User: How does a small helical binder grip a surface where greasy side chains lie among charged ones? The target is a sigma-70 family RNA polymerase sigma factor from Acidobacteriota.

Target: MDHQEKLARFEALVLRHLDSAFNLARWFTRNDDDARDLTQEAALRAFRAFESFKGEDGKVWLLVIVRNLFYTSVSRKPPEPAVFDEEIHAPGESSANPEVLLFRDIETRLVRQAIEQLGTEFREVMVLRELEGLSYREIAMVTEAPLGTVMSRLARGREHLRQSLAGYMKSRSGQKGGRNAMSGK

Starting binder: MSDDAEEEFFRRLRSRLNAYIVYRRLRRISPEAAERVLEQYEASGGDAWDDLADRVSSGMSDEELLREIRR

A model of the two together, with the target as the first chain:
């Protein structure tokens, strides 16, 4: 009987987060086939370790496994972080508005594009916070980074996102008079 | 015989991920069809989405995907 009970408990605590695990894997690997393989391996490792798992948050635990597996596999092949070399230079004014709720339709694509331009460490904290909804503490656990480092990376990532969306918002608002384009807000 | 149970878990997990891949692609073009993909997987637990997931991952167009789902 333990088989059916184990599967039900594993589903309730861990597999309900399979979507989040796949989404994180997709951001790491940048293709569906590799993300499927990474997520499947992470879930299998979680399943085999599940009876020893004492935590209350299966989401963070599963995401840690995804991340660890990804970085283990990458250490054999260098990642392609050309965007990481030179990046966000424009620290515009900080507007603390949570833009996550604006990402339901077309803006979702723009948000994803802006996040993809970030260097790896900034991108992963932005994905975990803005798209997967983890708290700062949970992100610190998944990324194995100090809380202050998480917060500073998020601040930088949010500024980049805001700058990208500001460009889109101006284009959508029909600001046409500015061939000289200096009269922004 | 726990090997049989573990192999069944592997099979179901792979099929669940495949259904989710199809779901993710569909939800942007037909949310109703996307929900049916997950509902059908929950009801049957089979591998019905495995082949479609491979084709979606290989670059299937939105129109092709909608035609496949209506079958």
């Amino acid at each position: 009987m333990d088989h059916q009970e184990k599967l039900a408990r594993f589903e309730a605590l861990v597999l309900r987060h399979l979507d989040s695990a796949f989404n994180l894997a997709r951001w790491f690997t940048r293709n569906d086939d590799d993300a499927r393989d990474l997520t499947q391996e992470a879930a299998l490792r979680a399943f085999r370790a599940f009876e020893s798992f004492k935590g209350e948050d299966g989401k963070v635990w599963l995401l840690v496994i995804v991340r660890n597996l990804f970085y283990t596999s990458v250490s054999r092949k260098p990642p392609e972080p050309a965007v990481f070399d030179e990046e966000i230079h424009a620290p515009g004014e900080s507007s603390a508005n949570p833009e996550v709720l604006l990402f339901r339709d077309i803006e979702t694509r723009l948000v994803r594009q802006a996040i993809e331009q970030l260097g790896t460490e900034f991108r992963e904290v932005m994905v975990l916070r803005e798209l997967e909804g983890l708290s700062y503490r949970e992100i610190a656990m998944v990324t194995e980074a100090p809380l202050g480092t998480v917060m500073s990376r998020l601040a930088r990532g949010r500024e980049h996102l805001r700058q990208s969306l500001a460009g889109y918002m101006k284009s959508r608002s029909g600001q046409k008079g500015g061939r000289n384009a200096m009269s922004g807000k | 015989m726990s090997d049989d149970a573990e192999e069944e878990f592997f099979r179901r997990l792979r099929s669940r991920l495949n259904a989710y891949i199809v779901y993710r692609r569909l939800r942007r073009i037909s949310p109703e069809a996307a929900e049916r993909v997950l509902e059908q997987y929950e009801a049957s637990g089979g591998d019905a989405w495995d082949d479609l997931a491979d084709r979606v991952s290989s670059g299937m167009s939105d129109e092709e995907l909608l035609r496949e789902i209506r079958r």

Reply: It has to cover leucines and phenylalanines while giving nearby polar groups a partner or access to water. Here the binder's first helix does most of that, lying against the target's helices. All structures and effects on binding are computed from a model's view of the interface, not measured.

User: Binder I21 rests against target F22 and R36. What does I to A at position 21 do?

Reply: Predicted binding is far weaker, and the mutant has no reliable placement on the target. Alanine is probably too short to cover the F22 ring and the hydrocarbon stem of R36.

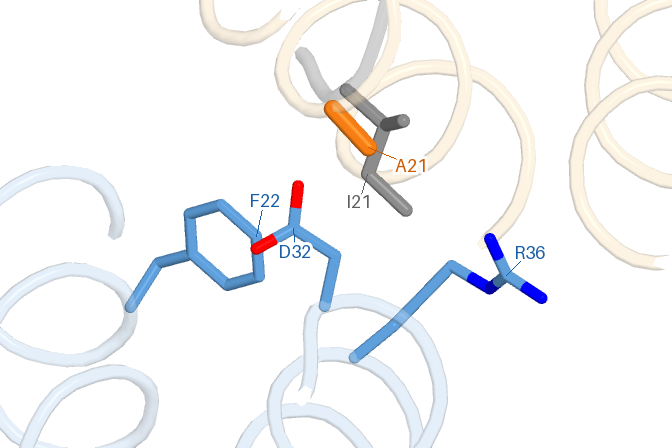
I to A at binder position 21 near target F22, D32 and R36, with the old side chain gray, the new one orange and target residues blue. The close-ups each come from a single predicted structure, whose polar contacts are dashed; only those that persist from model to model count as bonds in the text.

User: And S to R at position 57? This serine, in the binder's third helix, grazes target D32 and D33.

Reply: Computed binding drops sharply, with no dependable pose. Arginine looks suited to two aspartates, but its bulk or the positive charge of nearby target R36 may interfere.

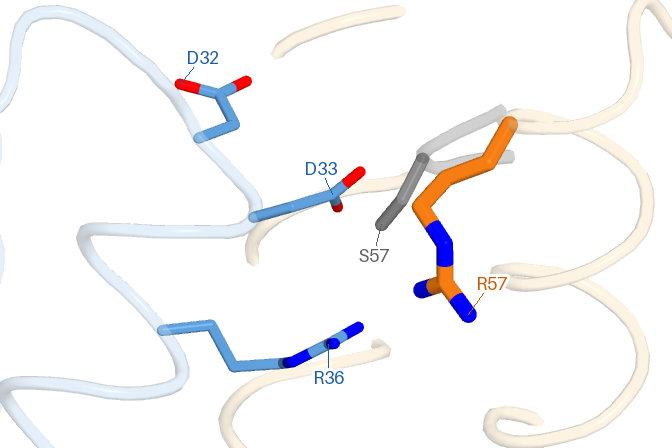
S to R at position 57, near target D32, D33 and R36.

User: Back in the first helix, F9 contacts target L7, F10 and F47. What about F to V at position 9?

Reply: This mutant is predicted to bind better and becomes the working design. Valine sits against target L44 and F47. Binder A5 reaches F47, R12 pairs with target E11, and R16 switches from E11 to D19. The smaller side chain may let the helix settle differently.

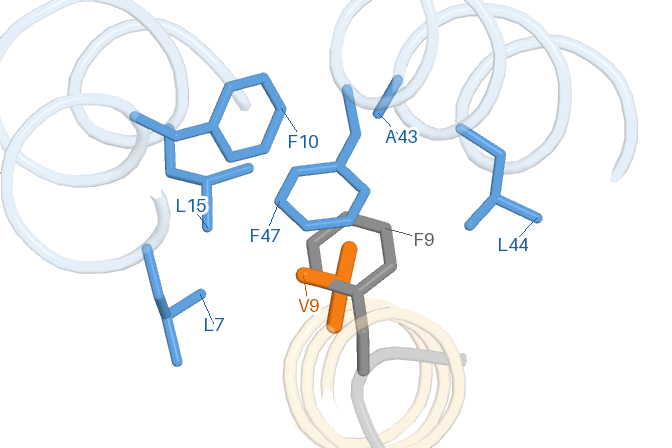
F to V at position 9, among target L7, F10, L15, A43, L44 and F47.

User: What about A to E at position 5 with Y to R at position 20? A5 touches target F47, while Y20 lies against target D19, F22 and N23, hydrogen bonding to N23.

Reply: The pair scores below the working design. E5 hydrogen bonds to target H3, and R20 forms a salt bridge with D19, but the N23 bond and binder R16's bridge to D19 disappear. Either mutation could be responsible.

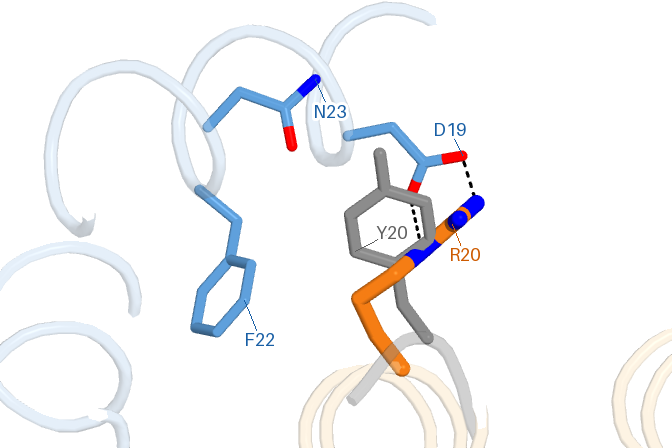
Y to R at position 20, beside target D19, F22 and N23.

User: And A to E at position 5 alone, where alanine meets target F47?

Reply: Computed binding goes down here too. Glutamate lies against target H3 instead of F47, and binder R16 again loses D19, so that loss doesn't require R20. A charged side chain seems a poor replacement for a methyl group beside an aromatic ring.

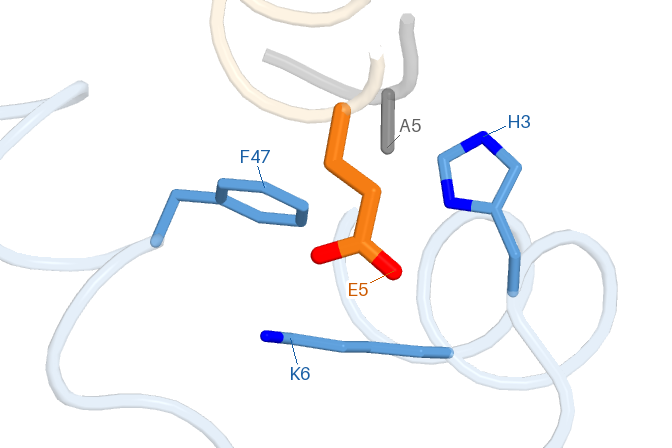
A to E at position 5, near target H3, K6 and F47.

User: How about E to D at position 8 with R to Q at position 27? E8 only brushes target L7, and R27 has no lasting target contact.

Reply: Predicted binding is essentially unchanged, and neither mutation is kept. Neither new residue holds on to the target, so there was probably little to lose.

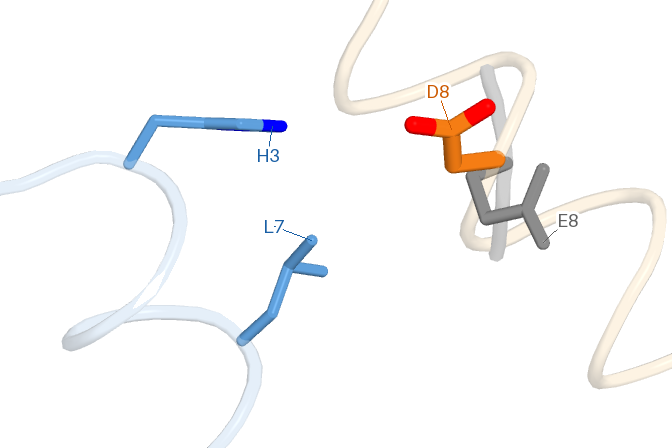
E to D at position 8, near target H3 and L7.

User: What does Y to W at position 20 do, given tyrosine's contacts with target D19, F22 and N23?

Reply: It is predicted to bind much worse. Tryptophan keeps D19 and F22 but loses N23, and binder L13 parts from target L44. The larger ring apparently cannot reproduce tyrosine's fit and hydrogen bond.

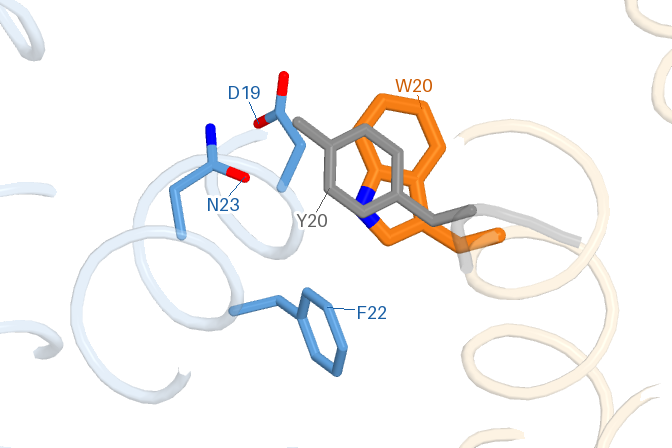
Y to W at position 20, beside target D19, F22 and N23.

User: Binder F10 leans on target Q40. What happens with F to A at position 10?

Reply: Computed binding goes up, and this becomes the working design. A10 touches target L44 and makes a backbone hydrogen bond to Q40, although binder A5 and E6 lose F47. Removing the ring may give the polar Q40 access to the backbone.

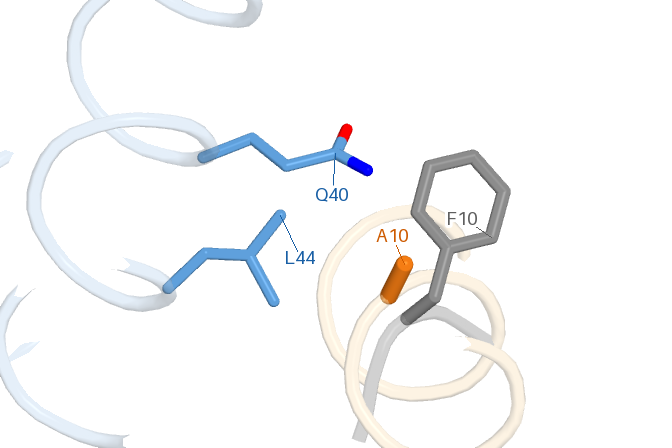
F to A at position 10, by target Q40 and L44.

User: And L to Y at position 17 with I to H at position 21? L17 nestles among target L18, F22, R36, T39 and Q40, and I21 meets target F22, D32 and R36.

Reply: The mutant scores far below the working design and has no convincing pose. Both mutations put polar rings where aliphatic side chains fit closely, which may disrupt packing, but their effects cannot be separated.

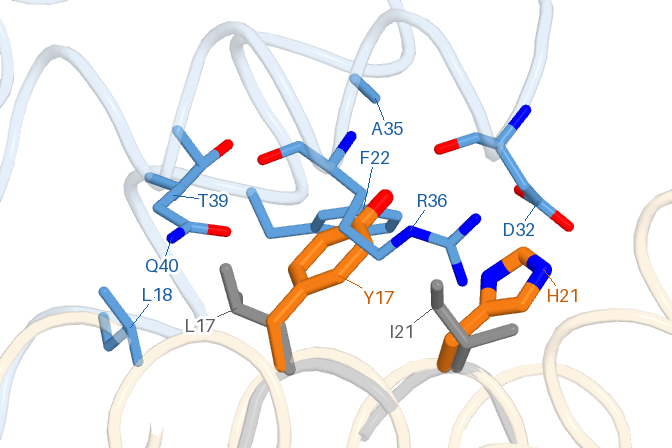
L to Y at position 17 and I to H at position 21, overlaid on the working design's pose, with target L18, F22, D32, A35, R36, T39 and Q40.

User: L66, in the binder's fourth helix, has no persistent target contact. What about L to R at position 66?

Reply: Computed binding stays about level, and the mutation is not kept. Arginine finds no steady partner either. Binder R14 loses target R36, D37 and Q40, which suggests those contacts are dispensable.

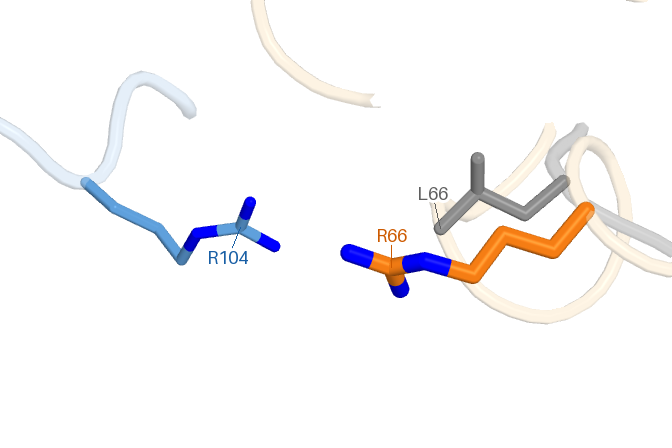
L to R at position 66, shown with target R104.

User: What about Y to F at position 20 with R to L at position 24? Both old residues touch target F22 and hydrogen bond to N23, and R24 is near the likewise positive target R26.

Reply: Predicted binding is much weaker. F20 only skims target D19, L24 keeps F22, and binder R14 loses its contacts. Neither new side chain can hydrogen bond to N23, which plausibly outweighs any relief of charge repulsion, though neither mutation can be blamed alone.

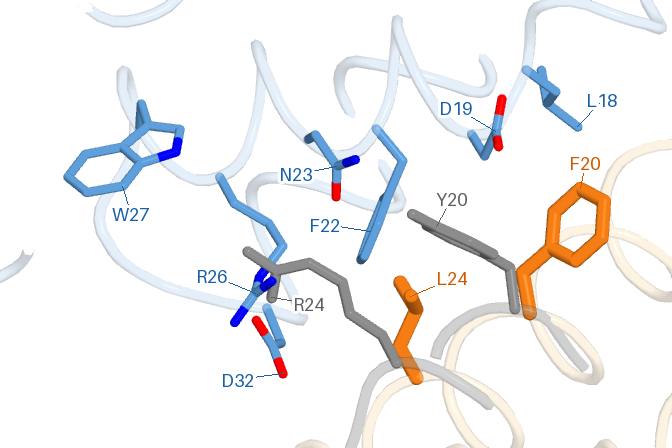
Y to F at position 20 and R to L at position 24, with target L18, D19, F22, N23, R26, W27 and D32.

User: And L to V at position 13 with R to P at position 28? L13 touches target L15, L18, Q40, A43 and L44, while R28 has no stable target contact.

Reply: The pair scores above the working design and takes its place. V13 keeps L18, Q40 and A43, and P28 stays clear of the target. Binder A5 and E6 regain target F47, V9 reaches target F10, and L17 loses Q40. Valine may seat the helix better, but proline could also contribute by altering the backbone.

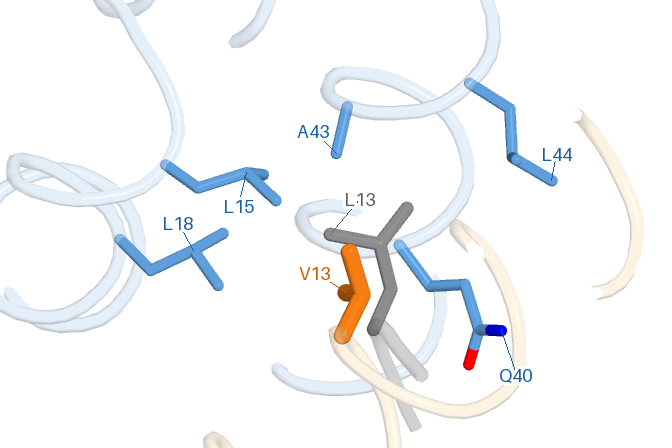
L to V at position 13, among target L15, L18, Q40, A43 and L44.

User: What about S to D at position 2 with S to H at position 57? S2, in a loop, brushes target H3, and S57 lightly touches target D32, D33 and R36.

Reply: This mutant is predicted to bind worse, even though D2 hydrogen bonds to target H3 and H57 to D33. Binder I21 loses D32. Crowding at 57 would also fit the arginine result, but position 2 may share the cost.

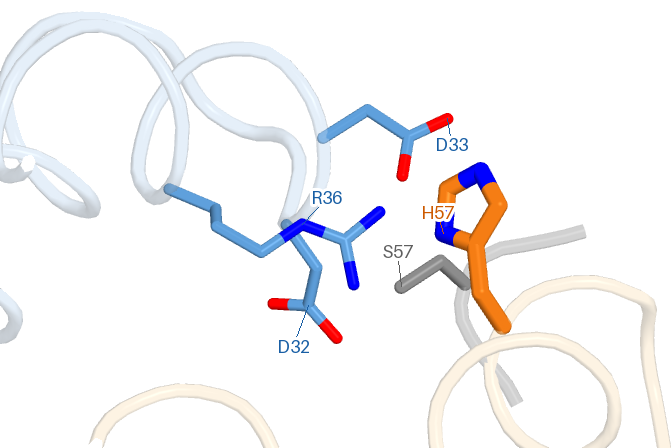
S to H at position 57, near target D32, D33 and R36.

User: How does Y to Q at position 20 fare, at that spot against target D19, F22 and N23?

Reply: Computed binding goes down. Glutamine touches F22 and hydrogen bonds to D19 instead of N23, and binder I21 loses D32. Every replacement at 20 gives up N23, suggesting that tyrosine's ring places its hydroxyl particularly well.

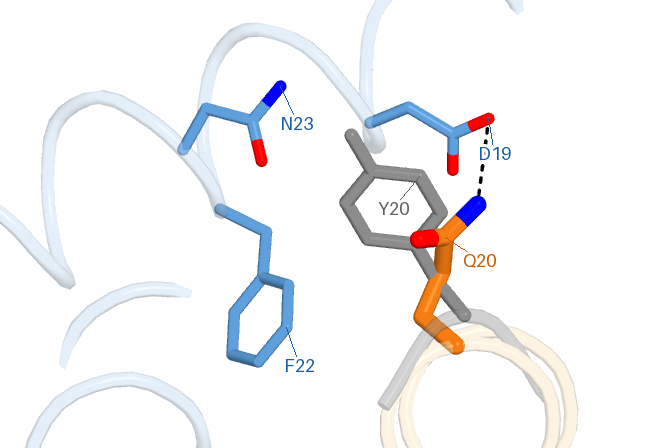
Y to Q at position 20, beside target D19, F22 and N23.

User: And V to P at position 13 with L to F at position 17? V13 contacts target L18, Q40 and A43, and L17 contacts target L18, F22, R36 and T39.

Reply: Predicted binding is far weaker, with no trustworthy pose. Proline could kink the helix and phenylalanine could overfill leucine's space, and either might suffice.

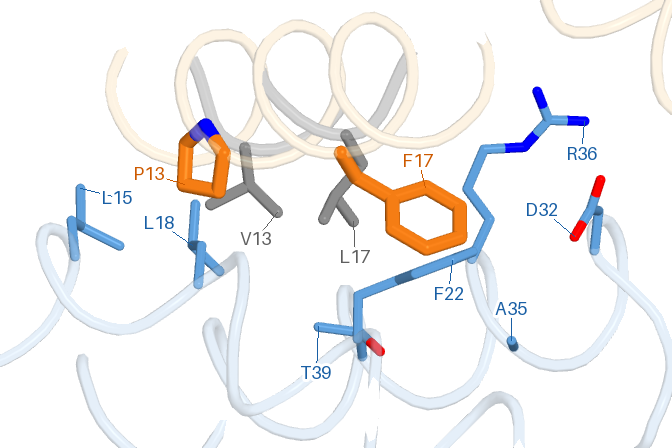
V to P at position 13 and L to F at position 17, overlaid on the working design's pose, with target L15, L18, F22, D32, A35, R36 and T39.

User: Binder E6 lies along target F47 and R48, forming a salt bridge with R48. What about E to M at position 6?

Reply: It scores about the same, so glutamate stays. Methionine keeps both neighbours and adds target L44, and that nonpolar contact may offset the lost bridge.

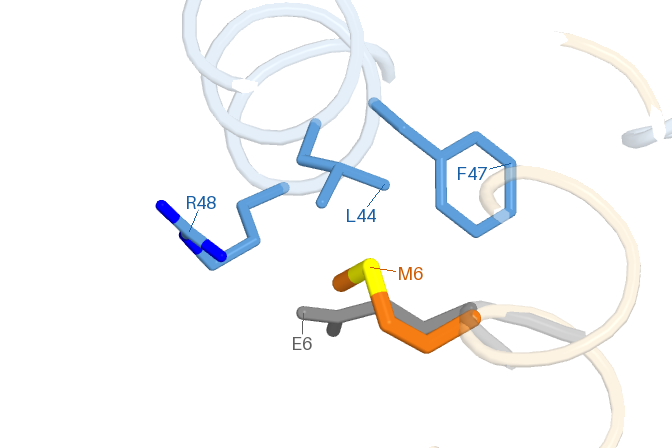
E to M at position 6, by target L44, F47 and R48.

User: In the binder's third helix, D54 forms a salt bridge with target R36. What does D to E at position 54 do?

Reply: Computed binding hardly moves, and aspartate stays. Glutamate makes no lasting target contact, so the bridge seems to contribute little.

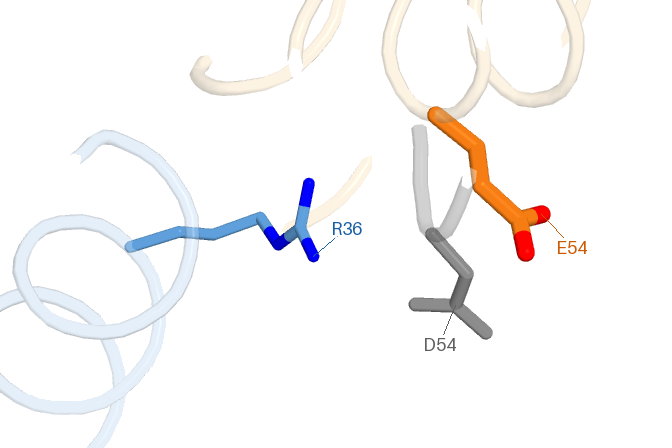
D to E at position 54, near target R36.

User: Which design comes out best overall?

Reply: The one with F to V at position 9, F to A at position 10, L to V at position 13 and R to P at position 28. It is predicted to bind far better than the starting binder, with a confidently modelled interface.

Best design: MSDDAEEEVARRVRSRLNAYIVYRRLRPISPEAAERVLEQYEASGGDAWDDLADRVSSGMSDEELLREIRR

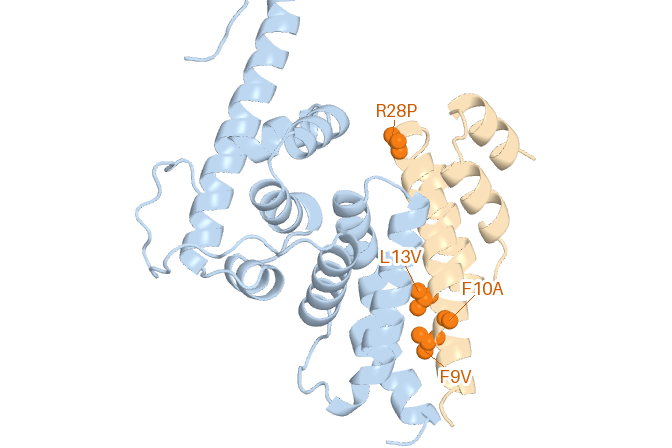
The final complex, with the target pale blue, the binder pale orange and side chains that differ from the start as orange spheres.

User: What does this target want from a binder?

Reply: The predictions favor a helix with compact nonpolar side chains at one end: A5 against target F47, V9 against target F10, L44 and F47, and A10 by target Q40. V13 fits against target L18 and A43, though its benefit is seen only together with P28. Further along, they favor keeping aliphatic L17 and I21 against target F22 and R36, with Y20 and R24 hydrogen bonding to target N23.

Binder R12 and R16 pair with target E11 and D19, but are never mutated, and the salt bridges from 6 and 54 appear replaceable. The predictions argue against glutamate at 5, alanine at 21, bulk at 57 and replacing Y20. Rings at 17 and 21 and proline at 13 also look risky, though they appear only in paired mutations.